User: The target is a thiamine-binding protein from Nesterenkonia.

Target sequence: MLVAFSVAPATADTPEGSVSAAVAEAVRIVRASGLPHETTSMFTTLEGEWDEVFEVIRRATDAVTAVSSRVSLVIKADIRPGFTHQLTEKVTRLEQQLNRE

Starting nanobody: QVQLVESGGGLVQAGGSLRLSCAASGSISSINIRGWYRQAPGKQRELVAAIDSADRITYADSVKGRFTISRDNAKNTVYLQMNSLKPGDTAVYYCNLDQIRGYLVTQYWGQGTQVTVSS

Predicted starting complex, target first:
Amino acid sequence: MLVAFSVAPATADTPEGSVSAAVAEAVRIVRASGLPHETTSMFTTLEGEWDEVFEVIRRATDAVTAVSSRVSLVIKADIRPGFTHQLTEKVTRLEQQLNRE
Amino acid sequence: QVQLVESGGGLVQAGGSLRLSCAASGSISSINIRGWYRQAPGKQRELVAAIDSADRITYADSVKGRFTISRDNAKNTVYLQMNSLKPGDTAVYYCNLDQIRGYLVTQYWGQGTQVTVSS
């Protein structure tokens, strides 16, 4: 499956330095996952199976909840059973759809 | 605005070494991640190594023990020392910078430098 996600603190009270450090940890978790990924300004796109993709999203989200009492998580998935190696062709279309919202 | 300039690629025999450099110009956020990705023909781009502003380092399993990432803050430059090169390391190597300001992540990429490892 191809999954784009965005995770952000939903509170105004968290200092920018603490938010930036939490976001940097989320980016590190994605990079260390070994999953195919690409990041744009607001979204990271992953390719993989259910458990491996959503474990990464959960861990990235946990890094943000460690510094924020409320977190906004947006997920969009393109699920095509039996297809792999879709990241290069699909990422532009999925990210364009998310950026319009 | 940030520009990234890569250097140090080329042709090398298997077992040899290369050192890649990535100089950054412009304003860089205090919280950032710098690294290297590579892409071989017909393959997906993959992380090779990354170093963040807290000096935490990540390597791909395929390069652990052979490649070393380092940073020179005075020159605003990141290096990738590649030792014990194998033909499977042949790819275009891209340097990368993620700037992090709050929840905003801004990515910059170099143009890529070819590394070719002959058997």

All structures and binding outcomes here are computed predictions, not experimental measurements.

Numbering each chain sequentially, what do I100F and G102L do in the binder's CDR3?

Advisor: This mutant is predicted to bind more weakly. Neither it nor the starting nanobody is placed reliably on the target, so contacts cannot explain why. The start remains the parent sequence.

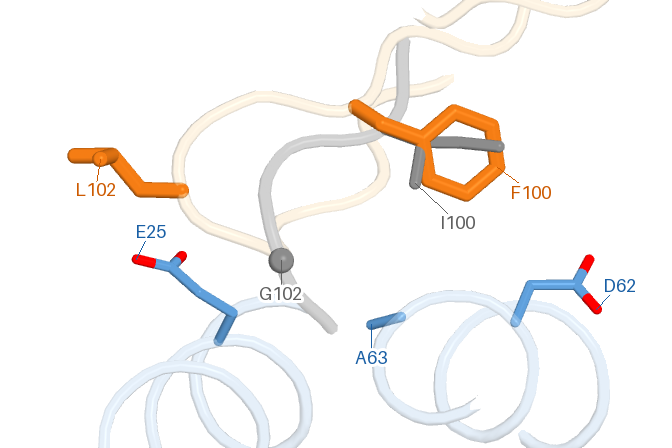
I100F and G102L near target E25, D62 and A63, with the old binder overlaid on the new pose, old side chains gray, new ones orange and target residues blue. Dashes in these pictures mark polar contacts in a single prediction; a bond that most other predictions lack is treated as absent in the text.

User: What about G102Y with V105T, also in CDR3?

Advisor: The predicted effect is negative, and again there is no dependable pose to interpret.

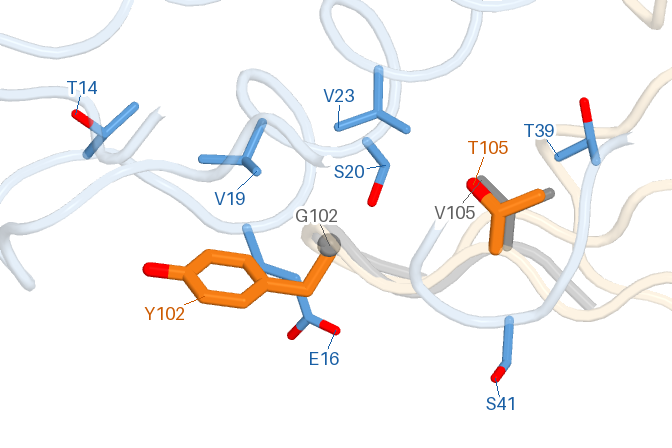
G102Y and V105T near target E16, V19, V23 and T39.

User: And I100L with L104E in that loop?

Advisor: The calculation disfavors them. The binder's placement stays uncertain, leaving the cause unknown.

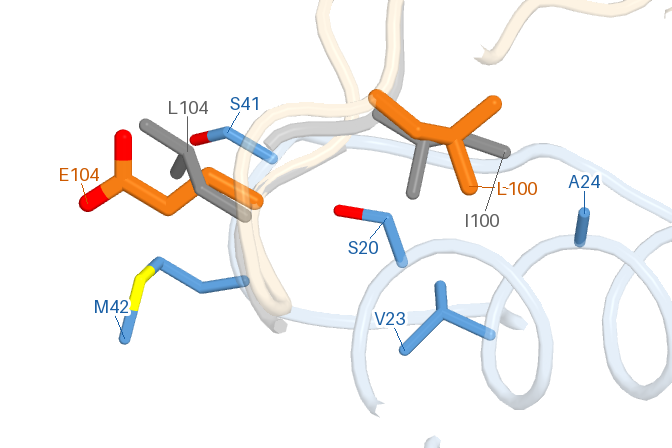
I100L and L104E near target S20, V23 and S41.

User: How do T58I in CDR2 and V105I in CDR3 fare?

Advisor: They give a predicted gain, and both enter the parent sequence. A credible pose emerges, with binder I58 against target R28, R31 and A32, and binder I105 against target V23 and T39. Isoleucine offers more nonpolar surface than either old residue, which plausibly suits these small side chains and arginine stems, though neither replacement is isolated.

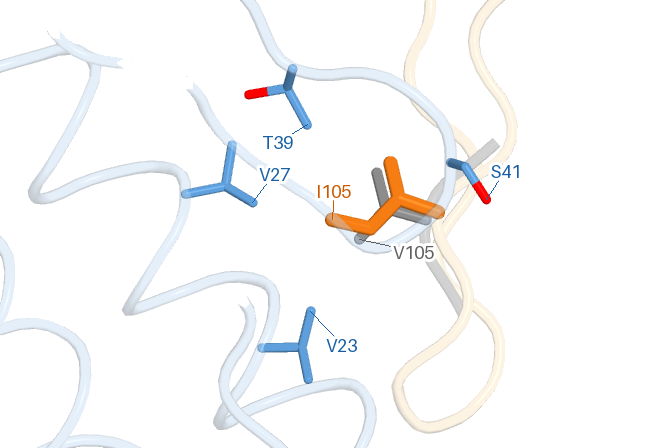
V105I near target V23, V27 and T39.

User: What follows from I33L in CDR1, I57P in CDR2 and Y103N in CDR3?

Advisor: The mutant is predicted to bind more tightly and becomes the parent sequence. Binder L33 keeps isoleucine's contacts with target V27 and R31 and adds R28, which P57 also grazes. Binder N103 retains target A8 but gives up tyrosine's contacts with P9 and V19.

Elsewhere, binder Q44 gains packing and a hydrogen bond with target T88, and I105 reaches target V27, while binder Q107 loses its hydrogen bond to the target T39 backbone. A better fit along the target helix may outweigh the losses.

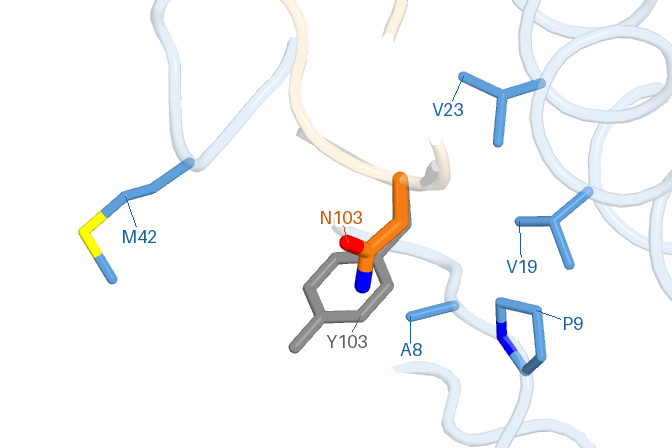
Y103N near target A8, P9 and V19.

User: What do R34M and G35D do in CDR1?

Advisor: They are predicted to be beneficial, and both are carried forward. Binder position 34 makes no lasting target contact before or after, but D35 forms a salt bridge with target R31 where glycine made no contact. That charge pairing is the likeliest reason, although binder L33 loses its packing with target R31, as does Q44 with target P36 and T88.

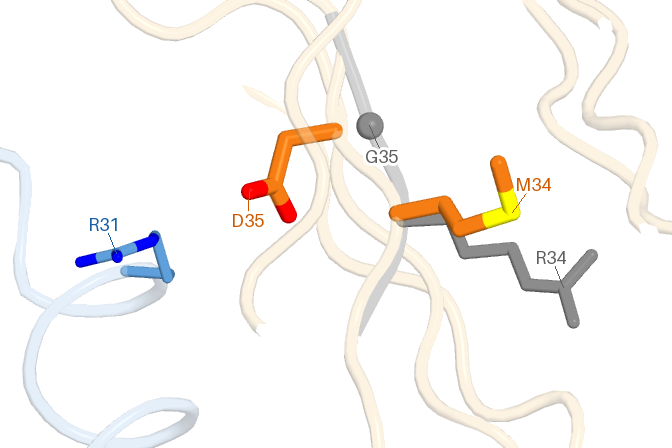
G35D and R34M with target R31.

User: How about D35G in CDR1 with L104I and I105V in CDR3?

Advisor: This is a predicted loss, so the parent sequence stands. The binder's salt bridge from position 35 to target R31 disappears, I104 loses leucine's faint touch on target S41, and the shorter V105 keeps target T39 but not V23 or V27. Binder L33 also trades target A24, V27 and R28 for R31. Both charge pairing and nonpolar packing seem to suffer.

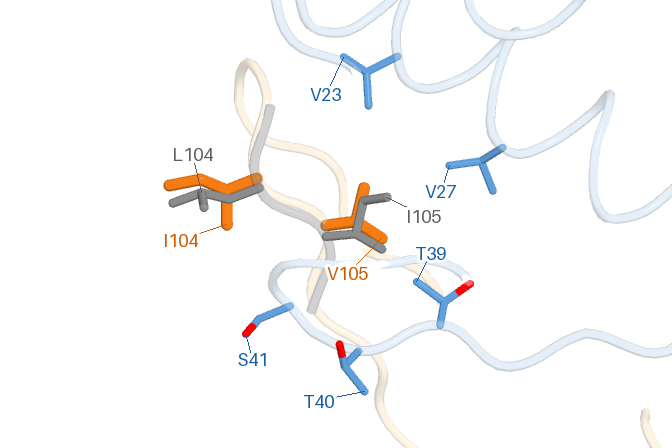
I105V and L104I near target V23, V27, T39 and S41.

User: What happens with R56E and I58L in CDR2, plus G102S?

Advisor: Predicted binding is far weaker, and no reliable pose remains. In the parent sequence, binder R56 forms a salt bridge with target E25 and lies against R28 despite their like charges. Glutamate could repel E25, but reshaping binder I58 or disturbing G102's backbone hydrogen bond to target S20 may also matter.

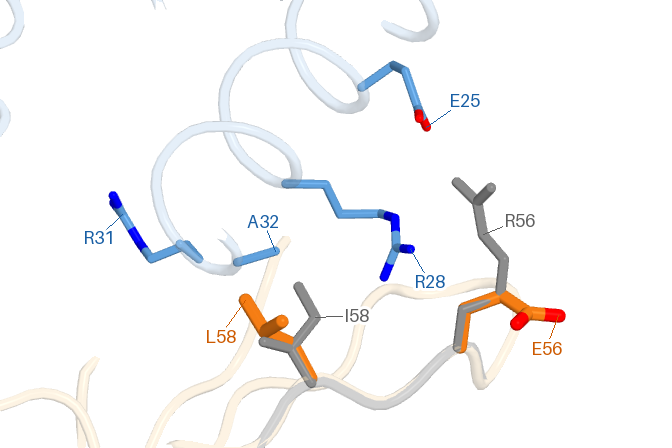
I58L and R56E, overlaid on the earlier pose, near target E25, R28, R31 and A32.

User: And L33I together with R56Y?

Advisor: The calculation strongly disfavors the pair and cannot place the mutant with confidence. Binder L33 had covered target A24, V27 and R28. Because an earlier parent sequence holds a pose with I33, suspicion falls more on tyrosine, which cannot form the salt bridge to target E25.

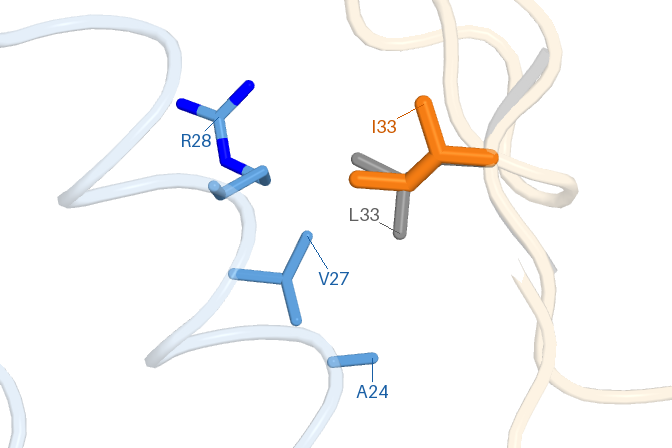
L33I, overlaid on the earlier pose, near target A24, V27 and R28.

User: What is the effect of I100H with G102V?

Advisor: It is a large predicted loss, with no trustworthy pose. Binder I100 had rested on target S20, V23 and A24, a largely nonpolar patch that histidine may suit poorly. Branched valine could also strain the loop where binder G102 hydrogen-bonds to target S20.

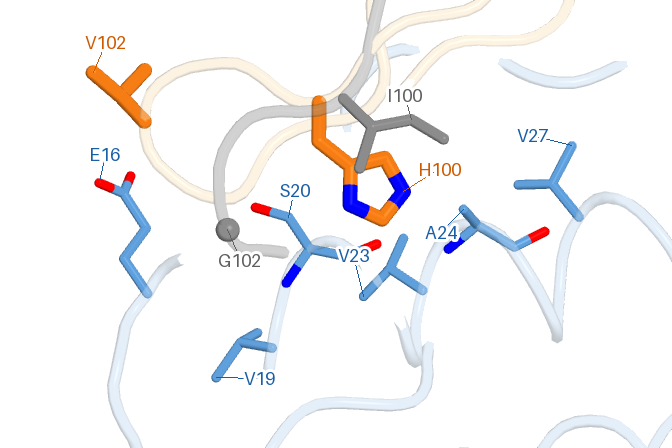
I100H and G102V, overlaid on the earlier pose, near target S20, V23 and A24.

User: How do A54E in CDR2 and D98S in CDR3 turn out?

Advisor: Their predicted effect is positive, and both join the parent sequence. Binder position 54 has no stable target contact either way. S98 replaces aspartate's salt bridge to target R31 with a hydrogen bond, and binder Y37 gains packing against target H37. With binder D35 already pairing with R31, a small neutral partner may fit better than another carboxylate, though E54 could contribute indirectly.

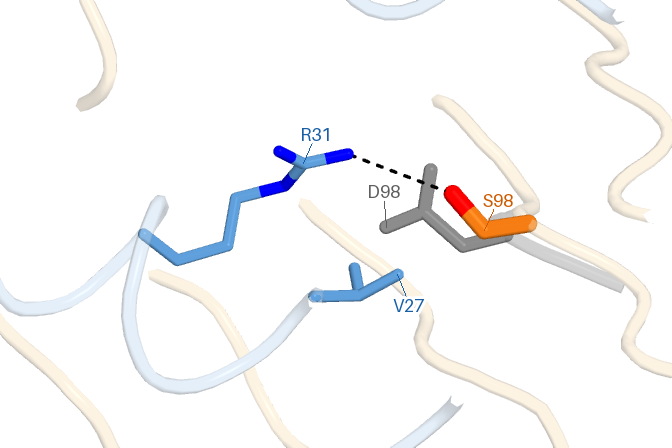
D98S near target V27 and R31.

User: What about I31M in CDR1 with I100T and G102Y?

Advisor: Together they are predicted to be strongly deleterious. Binder M31 keeps target A21 but loses S20. T100 still meets target V23 and A24 and now hydrogen-bonds to the S20 backbone, while Y102 keeps its backbone bond and adds target P9, E16 and V19. Despite these and other new contacts, binder L33 leaves target V27 and R28, and binder L47 leaves target H37. Losing that packing may cost more than the additions return.

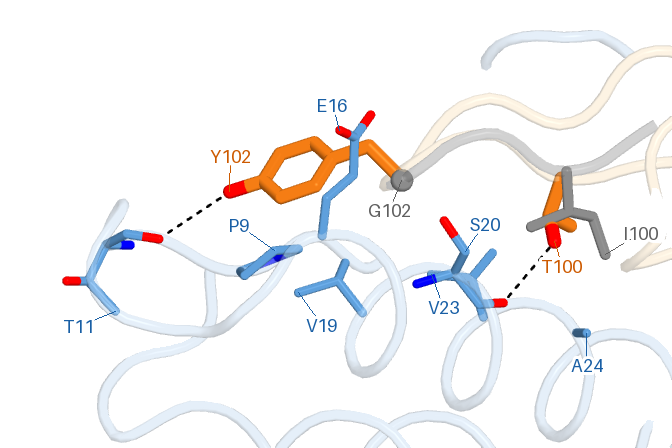
G102Y and I100T near target P9, E16, S20 and V23.

User: How does R56K with G102D compare?

Advisor: This mutant is predicted to bind more weakly. Binder K56 keeps the positive charge, yet loses the salt bridge to target E25 and only brushes R28. Binder D102 preserves the backbone bond to target S20 but sits against the likewise negative E16. Either change could account for the result.

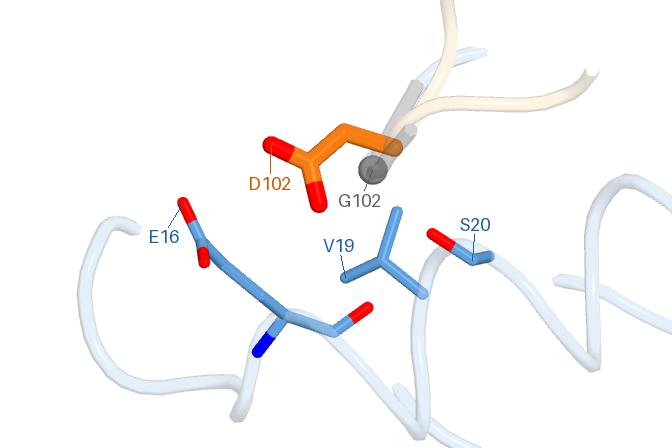
G102D near target E16, V19 and S20.

User: And I31N in CDR1 with A50L in CDR2?

Advisor: The predicted effect is strongly negative. Binder N31 still meets target S20 and A21, and L50 still meets target R31. Binder I105 and Q107 gain hydrogen bonds, but L47 loses target H37 and I58 loses target R31. Leucine may crowd that area, and asparagine is less suited to nonpolar packing, but the contacts do not clearly explain so large a drop.

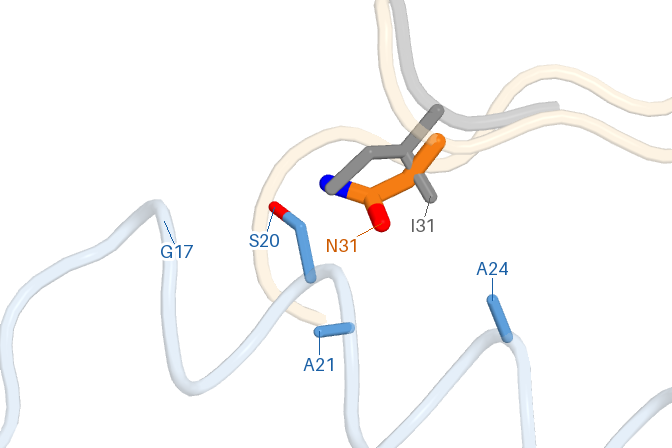
I31N near target G17, S20 and A21.

User: What do R56I and I100L give?

Advisor: They give a large predicted loss and an unreliable pose. Isoleucine cannot reproduce binder R56's salt bridge to target E25, and leucine's different branching may fit target S20, V23 and A24 less well. The two effects cannot be separated.

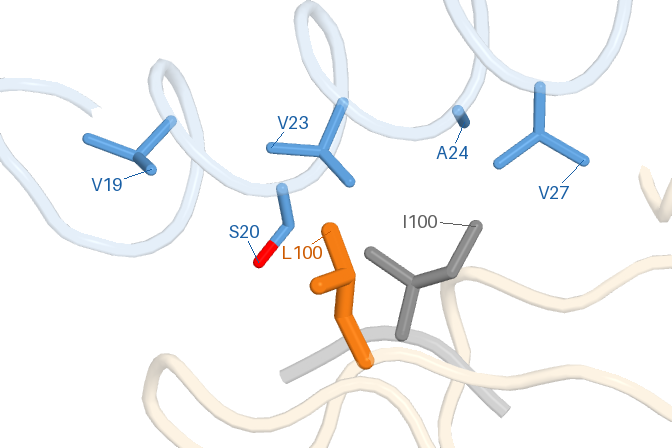
I100L, overlaid on the earlier pose, near target S20, V23 and A24.

User: What happens with I31A and L33A in CDR1?

Advisor: The pair is disfavored by the calculation. Binder A31 only skims target S20 and loses A21, while A33 gives up leucine's contacts with target A24, V27 and R28. Binder Y37 also stops packing against target H37. Alanine is probably too short to cover this face of the helix.

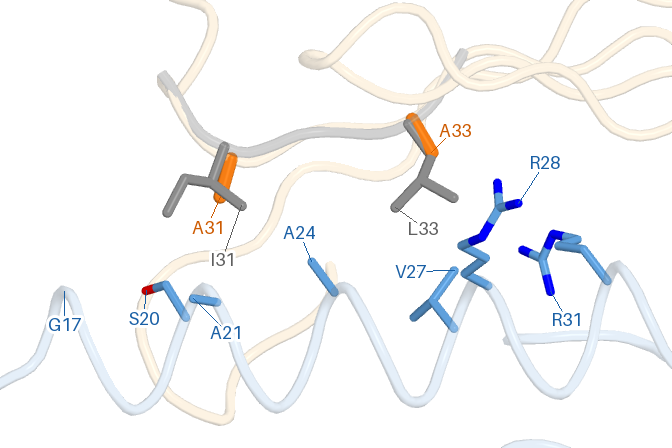
I31A and L33A near target S20, A21, A24, V27 and R28.

User: Which design is best overall, and what does this target want from a binder?

Advisor: The best carries I33L, R34M, G35D, A54E, I57P, T58I, D98S, Y103N and V105I. It is predicted to bind far more tightly than the start, with moderate confidence in its interface.

Final sequence: QVQLVESGGGLVQAGGSLRLSCAASGSISSINLMDWYRQAPGKQRELVAAIDSEDRPIYADSVKGRFTISRDNAKNTVYLQMNSLKPGDTAVYYCNLSQIRGNLITQYWGQGTQVTVSS

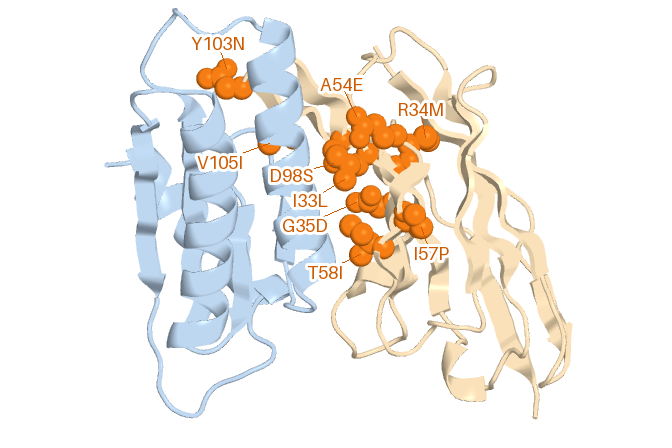
The final complex, with the target pale blue, the binder pale orange and side chains that differ from the start as orange spheres.

The predictions favor aliphatic side chains along the target helix from S20 to A32, supplied by binder I31, L33, I58, I100 and I105. Around target R31, they favor a carboxylate at binder D35, neutral hydrogen bonds from S98 and Y37, and packing from L47 and a small A50. Binder R56 and framework R45 form salt bridges with target E25 and E38, respectively, while binder G102 bonds to target S20 through its backbone.

The predictions disfavor mutants that replace binder R56, I100 or G102, shorten the aliphatic side chains, enlarge A50 or put negative charge beside target E16. Extra contacts do not appear to compensate for disturbed packing on the helix. Since every mutant combines replacements, these preferences for single positions remain inferences.